The site on this actinomycete DUF2493 domain-containing protein poses a mixed chemical problem. It is built largely from loops, with aromatic rings and prolines lying among charged side chains. An antibody Fv must cover the nonpolar surfaces while finding partners for any polar groups it buries.

Target sequence: MRILVTGSRYWSDEDAVHRALVTYSRRGDVIVHGACPTGADAIADWWAIGNGRDVERHPALWRVHGKAAGPMRNRQMVELGADLVLAFPLGPSTGTRGCMAVAEAAGLRVLNLGDAS

Starting Fv: VH: QVQLVQSGGEVKKPGASVKVSCKASGYTFTDYLISWVRQAPGQGLEWMGWIDPEEIITNYEQKFQGRVTMTTDTSTGTAYMELRSLTSDDTAVYYCARAPPYYDPDNKDGGMDVWGQGTTVTVSS VL: DIQLTQSPDSLAVSLGERATINCKSSQSVTLYIKNEDVLAWYQQKPGQPPKLLIYWASTRHSGVPDRFSGSGSGTDFTLTISSLQAEDVAVYYCQQDYNYVYTFGGGTKVDIK

Folding the sequences together gives this model.
Amino acid sequence: MRILVTGSRYWSDEDAVHRALVTYSRRGDVIVHGACPTGADAIADWWAIGNGRDVERHPALWRVHGKAAGPMRNRQMVELGADLVLAFPLGPSTGTRGCMAVAEAAGLRVLNLGDAS
Amino acid sequence: QVQLVQSGGEVKKPGASVKVSCKASGYTFTDYLISWVRQAPGQGLEWMGWIDPEEIITNYEQKFQGRVTMTTDTSTGTAYMELRSLTSDDTAVYYCARAPPYYDPDNKDGGMDVWGQGTTVTVSS
Amino acid sequence: DIQLTQSPDSLAVSLGERATINCKSSQSVTLYIKNEDVLAWYQQKPGQPPKLLIYWASTRHSGVPDRFSGSGSGTDFTLTISSLQAEDVAVYYCQQDYNYVYTFGGGTKVDIK
């Protein structure tokens, strides 16, 4: 399966991310994320490598797109498709909730495992 | 020019509260965190917490959790820090400083590059 | 929390000589994916707010003289003033912001010998 992880750069609850990946992924699944060096992306990346999952990193192209790079990277990840989206929004988390909305509009299954809107 | 201008010094009694303001100008207020740092007389720097005005998220240092509230008014570009249940140990200069909300992929932005002038809070009986 | 220990607490250096300040963290401050150290150095003169010198362990902030340099990685970091000037008399602080939790070192007072 391809499992897209999106979440706040301030997300610090490692156990929540780990439990989600244990529950919803299997060895050989691909964990897709935006390559943020903190938060849900970093937690998922570290765990996936240590637990027999493949990783697919999609860093934002800041040199090309400036501030639009994050939203564009998120749309590109959704366009490549995923079997499941695991979301970890913290508070308003406009970047994460924007990614969730794009994924829902694309017909992807989105699980909100963070704060309610 | 980018600047942070803080409210004037205050004298408080033990048990009172203080609310320090920090008005930002010269940049888009919601693009940066506002970090609060204090310094007791003759002592080092002590981080209290920060607020992200875009995400409306706070992160308080454990020592201040429950006694501090950080807020913003984005319409005026002003950050506030309120410290409650003051004791003489809270006598310090209080600084606001802006900090990047992202770890810049090109290392062009980092650290707390702009600081307010400081607000002296004196707690005495 | 990540603790930062600076050494020495104070030092006296002759004009034009090298000053070396160390900062040791209790844990690595290297961001996993970015593989960069979230360590900064500040200068503070009496009656003034701190002034940013170095961030990302070794990146000089705009307008900071070339005699200031930062080095190190992981847990061990150094601020070097290659040729001490009179205006460099100050207290110097290291600071980390790993996962957006900030701590400061205890400070190092630099004086002219």

All structures and outcomes here are computed predictions, with no laboratory measurement behind them. Numbering runs sequentially along each chain. Binder residues are marked VH or VL, and unmarked residues belong to the target.

At the start, VH W50 and VL Y100 lie against Y10, VH D52 pairs with R9, and CDR-L1 covers the region around P37. Each design is compared with the working design, the best so far.

## Design 1: VL 33

After a change of I to L at VL position 33, the binder shows a predicted gain in affinity. Both isomers touch A35, P37, A42 and D45, so the contacts alone do not explain it. Leucine branches farther from the backbone and may fit this largely nonpolar patch more comfortably. This becomes the working design.

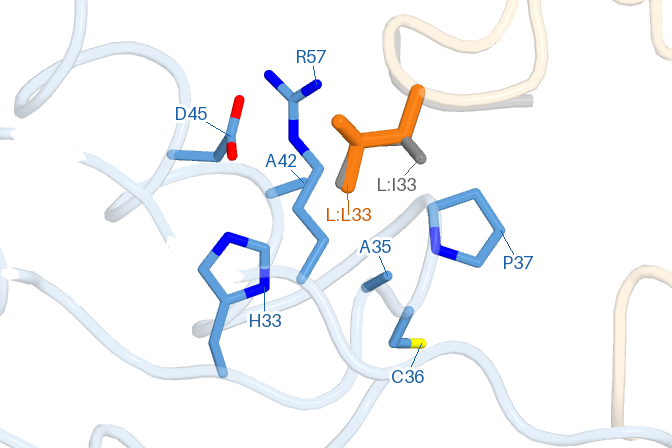
I to L at VL 33 near A35, P37, A42 and D45, with the old side chain gray, the new one orange and target residues blue. These views use one predicted model apiece and draw its polar contacts as dashes; some don't hold up in repeat predictions, and the text doesn't count them.

## Design 2: VL 31 and 100

With L to D at VL position 31 and Y to P at VL position 100, the binder is expected to bind far less avidly. The leucine rests on P37 and the tyrosine spans R9, Y10 and T38, but the variant cannot be placed reliably. Losing either nonpolar surface could be responsible.

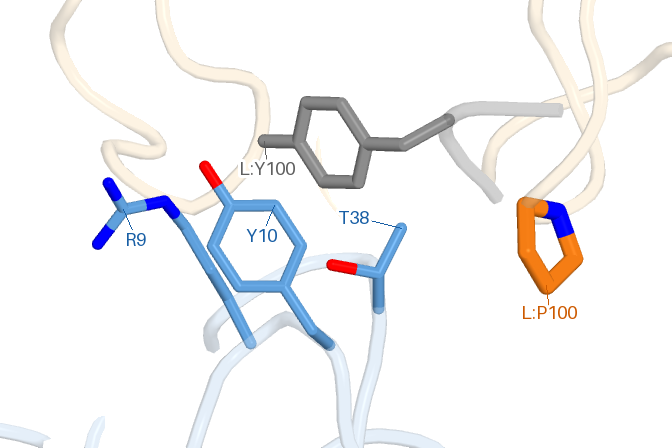
Y to P at VL 100, overlaid on the earlier pose beside R9, Y10 and T38.

## Design 3: VH 102

Changing Y to Q at VH position 102 neither helps nor hurts predicted binding. Glutamine lies against W62 as tyrosine does, suggesting that this contact needs no ring. The working design keeps tyrosine.

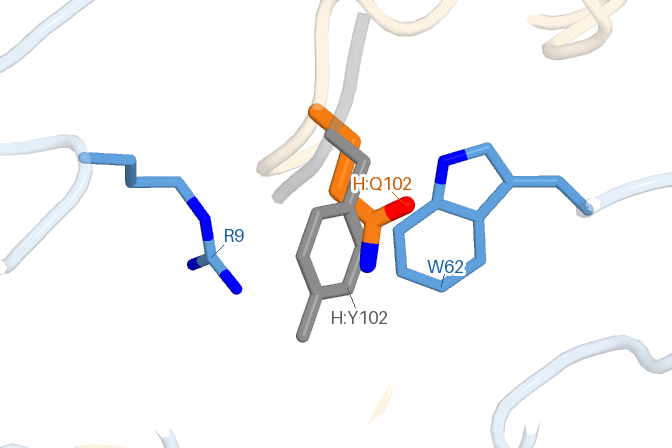
Y to Q at VH 102, with R9 and W62.

## Design 4: VH 54 and 104

In the model, E to Q at VH position 54 and D to R at VH position 104 render the binder far less sticky. The first change removes a salt bridge to K67, while the second increases contact with W62. Together they make the binder more positive near a site bearing R9, R63 and K67, a plausible source of repulsion.

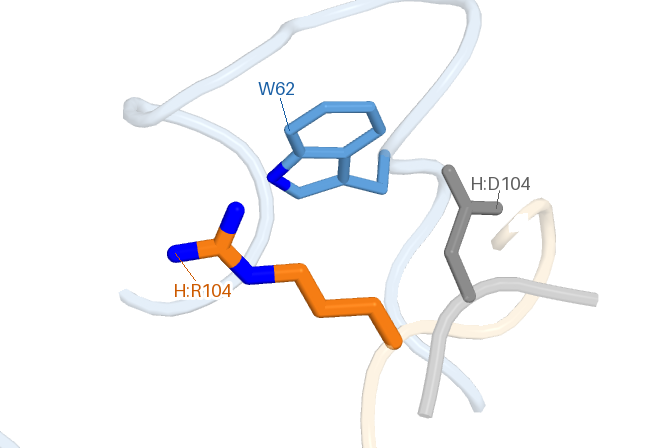
D to R at VH 104, with W62.

## Design 5: VH 54 and 101

If the binder undergoes E to Q at VH position 54 and P to L at VH position 101, its complex is predicted to form about as readily. The K67 bridge again disappears, while leucine keeps proline's backbone hydrogen bond to R9. This casts suspicion on VH R104 in design 4, unless leucine is compensating here. Neither change is retained.

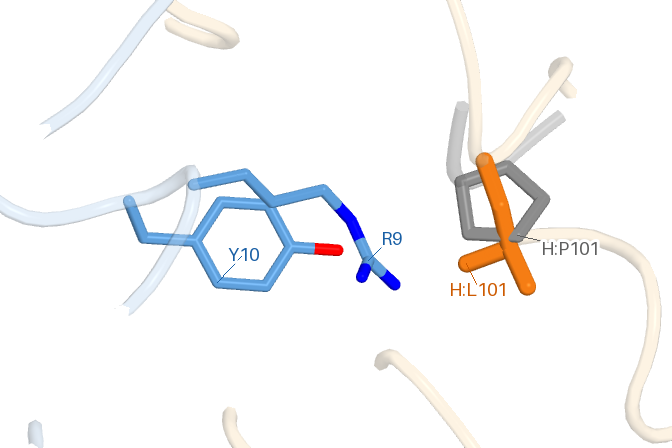
P to L at VH 101, with R9 and Y10.

## Design 6: VH 101 and VL 34

After P to T at VH position 101 and K to Y at VL position 34, computed affinity rises. Threonine preserves the backbone bond to R9, and tyrosine replaces lysine against P37. Aromatic rings often stack well on proline, but the two effects cannot be separated. Both changes enter the working design.

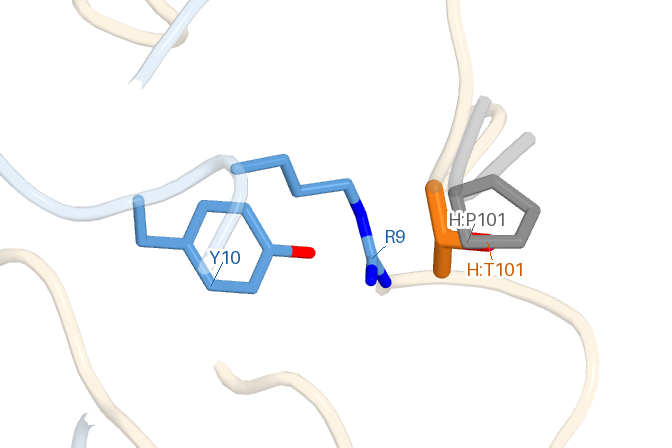
P to T at VH 101, with R9 and Y10.

## Design 7: VH 33 and 55

With L to W at VH position 33 and E to N at VH position 55, predicted binding is far weaker. No dependable arrangement of the complex emerges. The leucine only grazes Y10, whereas the glutamate hydrogen-bonds to T94 and the backbone of S93 and T94. Shorter, neutral asparagine may miss these partners, or tryptophan may crowd the interface.

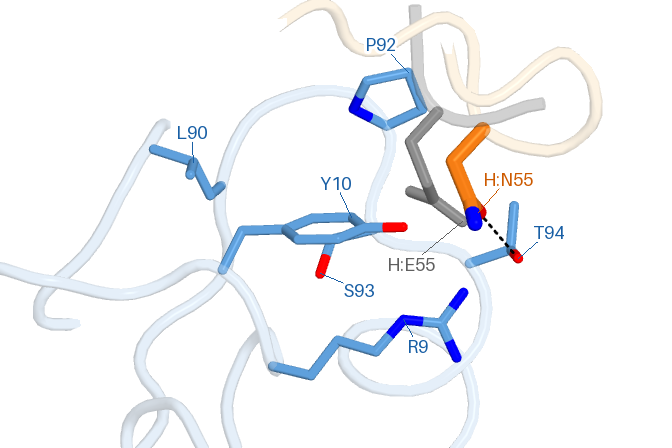
E to N at VH 55, near Y10, S93 and T94.

## Design 8: VH 101, VL 31 and 33

Combining T to I at VH position 101, L to S at VL position 31 and L to Y at VL position 33 hurts predicted binding. Isoleucine touches R9 without the backbone bond, serine leaves P37, and tyrosine keeps P37 but loses A35, A42 and R57. New polar contacts to K67 and W62 apparently fail to offset the combined losses.

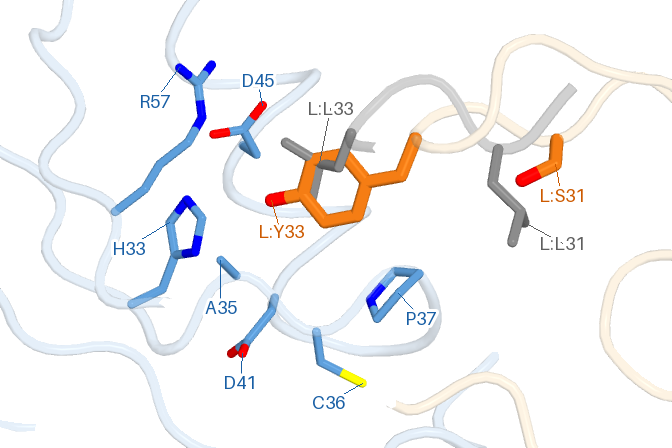
L to Y at VL 33 and L to S at VL 31, near A35, P37 and R57.

## Design 9: VH 33 and 54

Changing L to Y at VH position 33 and E to D at VH position 54 makes the modelled binder less sticky. Where the old residues only brush the target, tyrosine hydrogen-bonds to Y10 and aspartate pairs with K67. However, VH D52, I57 and Y102 lose packing against Y10, L90 and R9, respectively. New bonds may come at their neighbors' expense.

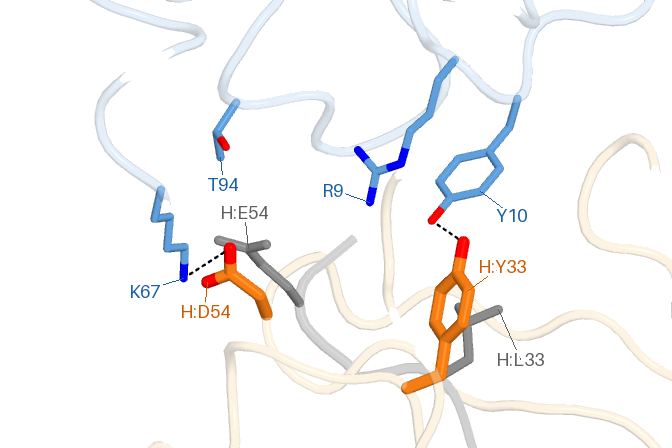
L to Y at VH 33 and E to D at VH 54, near Y10 and K67.

## Design 10: VH 103

If Y changes to K at VH position 103, the complex is expected to form less readily. Tyrosine covers P37 and T38, whereas lysine shifts to R9 and W62, close to the like charge of K67. Neighboring CDR-H3 contacts also vanish. Lost packing and repulsion probably both contribute.

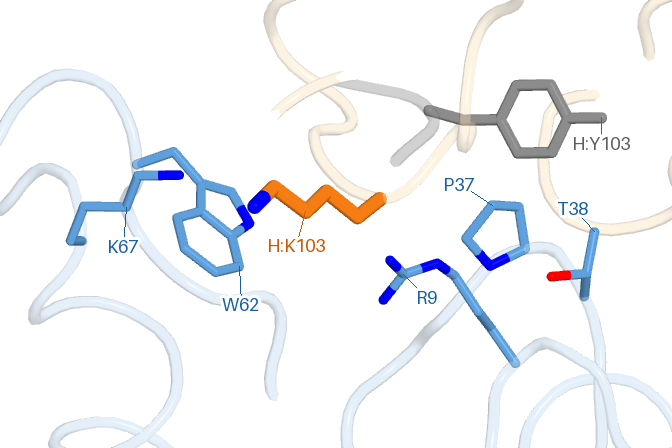
Y to K at VH 103, with R9, P37, T38, W62 and K67.

## Design 11: VL 99

After N to R at VL position 99, predicted affinity is on a par with the working design. Asparagine skims T38, while arginine reaches E14 to form a salt bridge. CDR-H3 meanwhile loses contacts to W62 and R63, perhaps cancelling any benefit. The change is not kept.

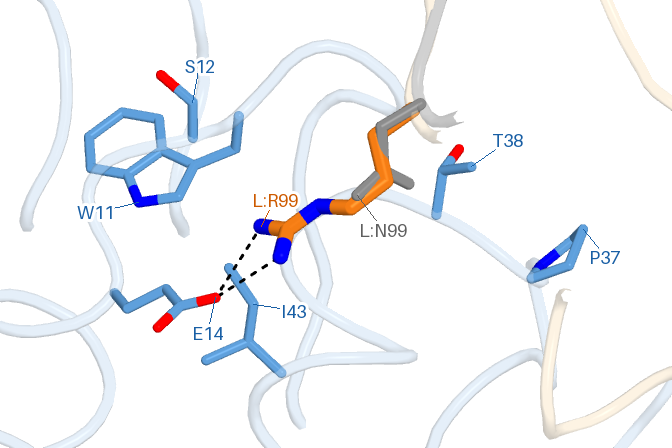
N to R at VL 99, near E14 and T38.

## Design 12: VH 31 and 33, VL 31

With D to T at VH position 31, L to S at VH position 33 and L to K at VL position 31, the binder is expected to bind less avidly. Threonine trades the K67 salt bridge for contact with W62, serine loses touch with Y10, and lysine only grazes P37. No single change is isolated, though each design replacing VL L31 has fared worse.

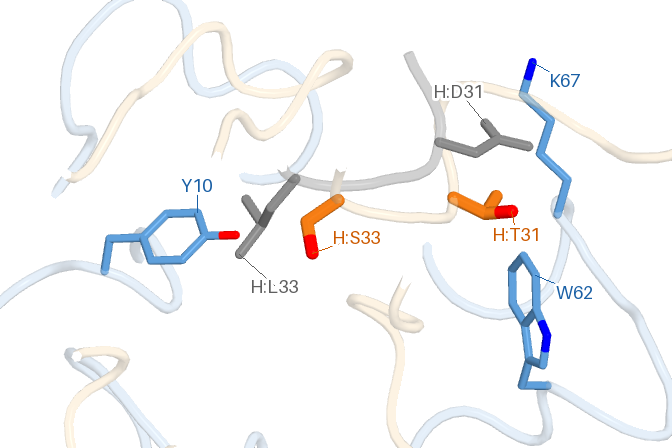
D to T at VH 31 and L to S at VH 33, with Y10, W62 and K67.

## Design 13: VL 33 and 34

Changing L to T at VL position 33 and Y to F at VL position 34 hurts computed binding. Phenylalanine still meets P37, but threonine loses A42 and R57 and scarcely reaches A35 and P37. An underfilled patch is the likelier cause, although the missing tyrosine hydroxyl could matter.

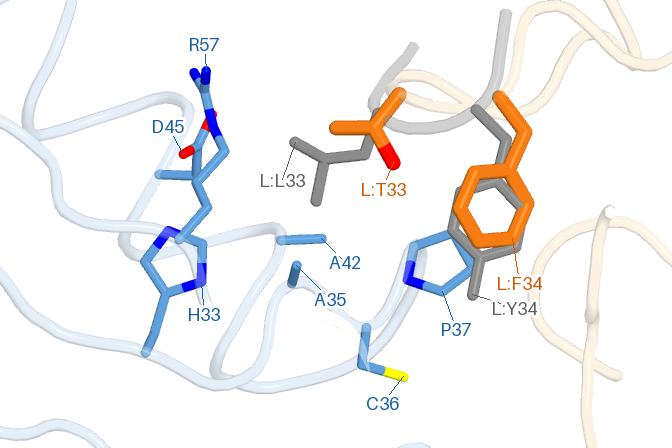
L to T at VL 33 and Y to F at VL 34, near A35, P37, A42 and R57.

## Design 14: VH 57 and 101, VL 34

Together, I to L at VH position 57, T to K at VH position 101 and Y to V at VL position 34 make the modelled binder stickier. Leucine retains Y10 and L90, valine retains P37, and lysine gives up the backbone bond to R9. VH D52 also loses its R9 salt bridge, while VH N107 gains W62 and VL L31 gains T38. Better overall packing may explain the result. All three changes join the working design.

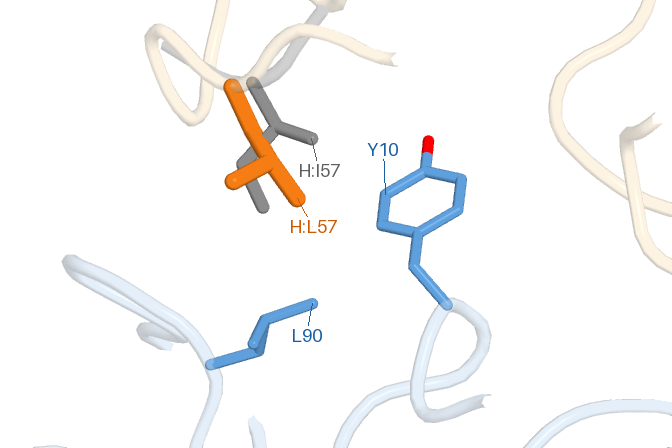
I to L at VH 57, with Y10 and L90.

## Design 15: VL 33

If L changes to W at VL position 33, the complex is predicted to form less readily. Tryptophan adds H33, C36 and a hydrogen bond to the A35 backbone, but loses A42 and R57, and VL L31 leaves T38. Given the results with isoleucine, tyrosine and threonine, shape seems more important here than bulk.

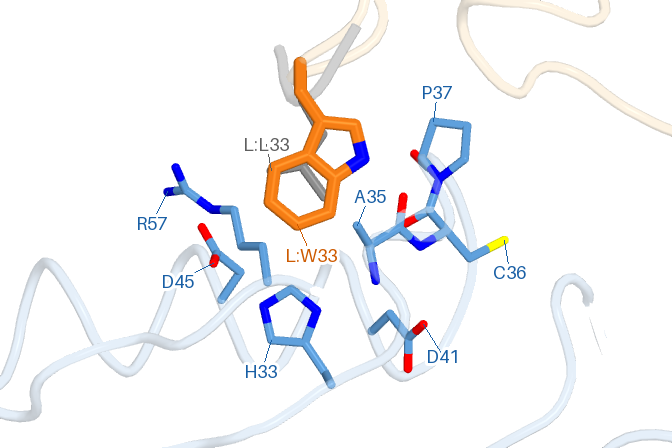
L to W at VL 33, near H33, A35, C36, P37 and R57.

## Design 16: VH 107

After N to R at VH position 107, predicted affinity is about level. Both residues lie against W62, though VH Y102 now loses that contact. Added positive charge is thus tolerated at this position, but the change is not adopted.

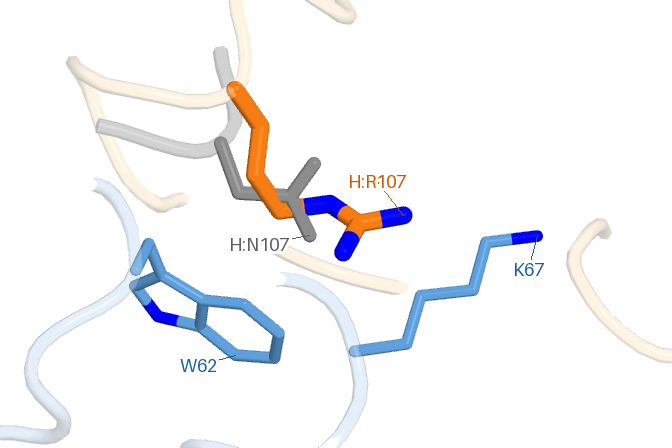
N to R at VH 107, with W62 and K67.

## Design 17: VH 57 and 102, VL 100

With L to I at VH position 57, Y to Q at VH position 102 and Y to F at VL position 100, the binder is expected to bind much as before. Isoleucine keeps L90 but loses Y10, and glutamine keeps W62 but loses R9. Phenylalanine preserves contact with R9, Y10 and T38, suggesting that the ring matters more than its hydroxyl. The working design stands.

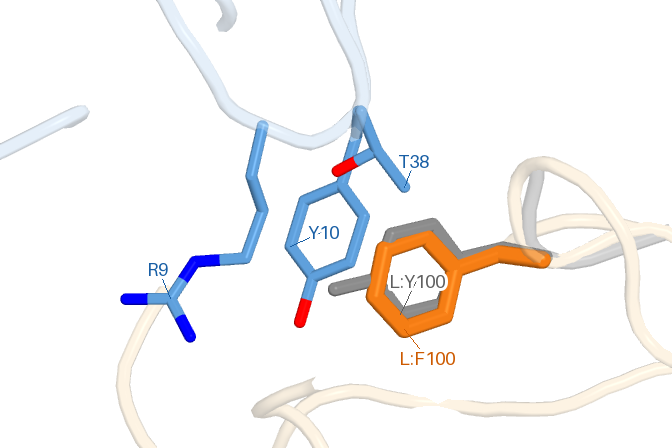
Y to F at VL 100, with R9, Y10 and T38.

## What the target favors

The best overall is design 14, carrying VH L57, VH K101, VL L33 and VL V34. Its predicted binding is far better than that of the starting Fv, and its interface is modelled with confidence.

Final Fv: VH: QVQLVQSGGEVKKPGASVKVSCKASGYTFTDYLISWVRQAPGQGLEWMGWIDPEEILTNYEQKFQGRVTMTTDTSTGTAYMELRSLTSDDTAVYYCARAPKYYDPDNKDGGMDVWGQGTTVTVSS VL: DIQLTQSPDSLAVSLGERATINCKSSQSVTLYLVNEDVLAWYQQKPGQPPKLLIYWASTRHSGVPDRFSGSGSGTDFTLTISSLQAEDVAVYYCQQDYNYVYTFGGGTKVDIK

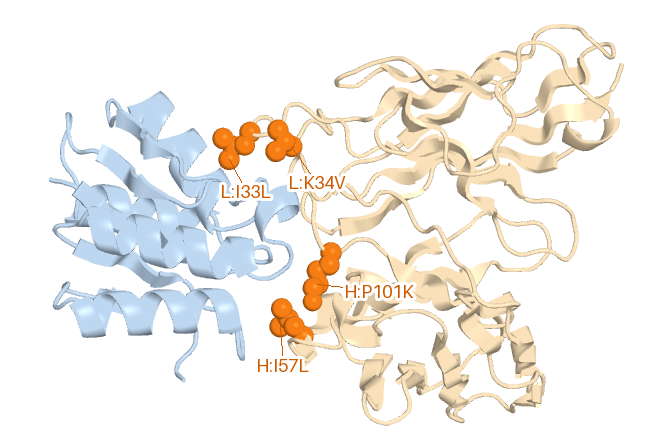
The final complex, with the target pale blue, the binder pale orange and side chains that differ from the start as orange spheres.

The predictions favor nonpolar cover around P37: leucine at VL 33, the clearest single improvement, alongside leucine at VL 31 and an uncharged residue such as valine at VL 34. Around Y10, the best model has an aromatic ring at VL 100, tryptophan at VH 50 and an aliphatic side chain at VH 57. Its polar contacts include VL Y32 to D45, VH D31 to K67, VH D52 to Y10, VH E55 to S93 and T94, and VH D104 and D106 to the W62 loop, although none is tested alone. VH 101, 102 and 107 appear more tolerant.

The predictions argue against tryptophan at VL 33 and lysine in place of tyrosine at VH 103. Less certainly, because other changes accompany them, they disfavor tyrosine or threonine at VL 33, polar residues at VL 31, proline at VL 100 and arginine at VH 104. An extra salt bridge or hydrogen bond brings no predicted gain in these designs when existing packing is lost along the way.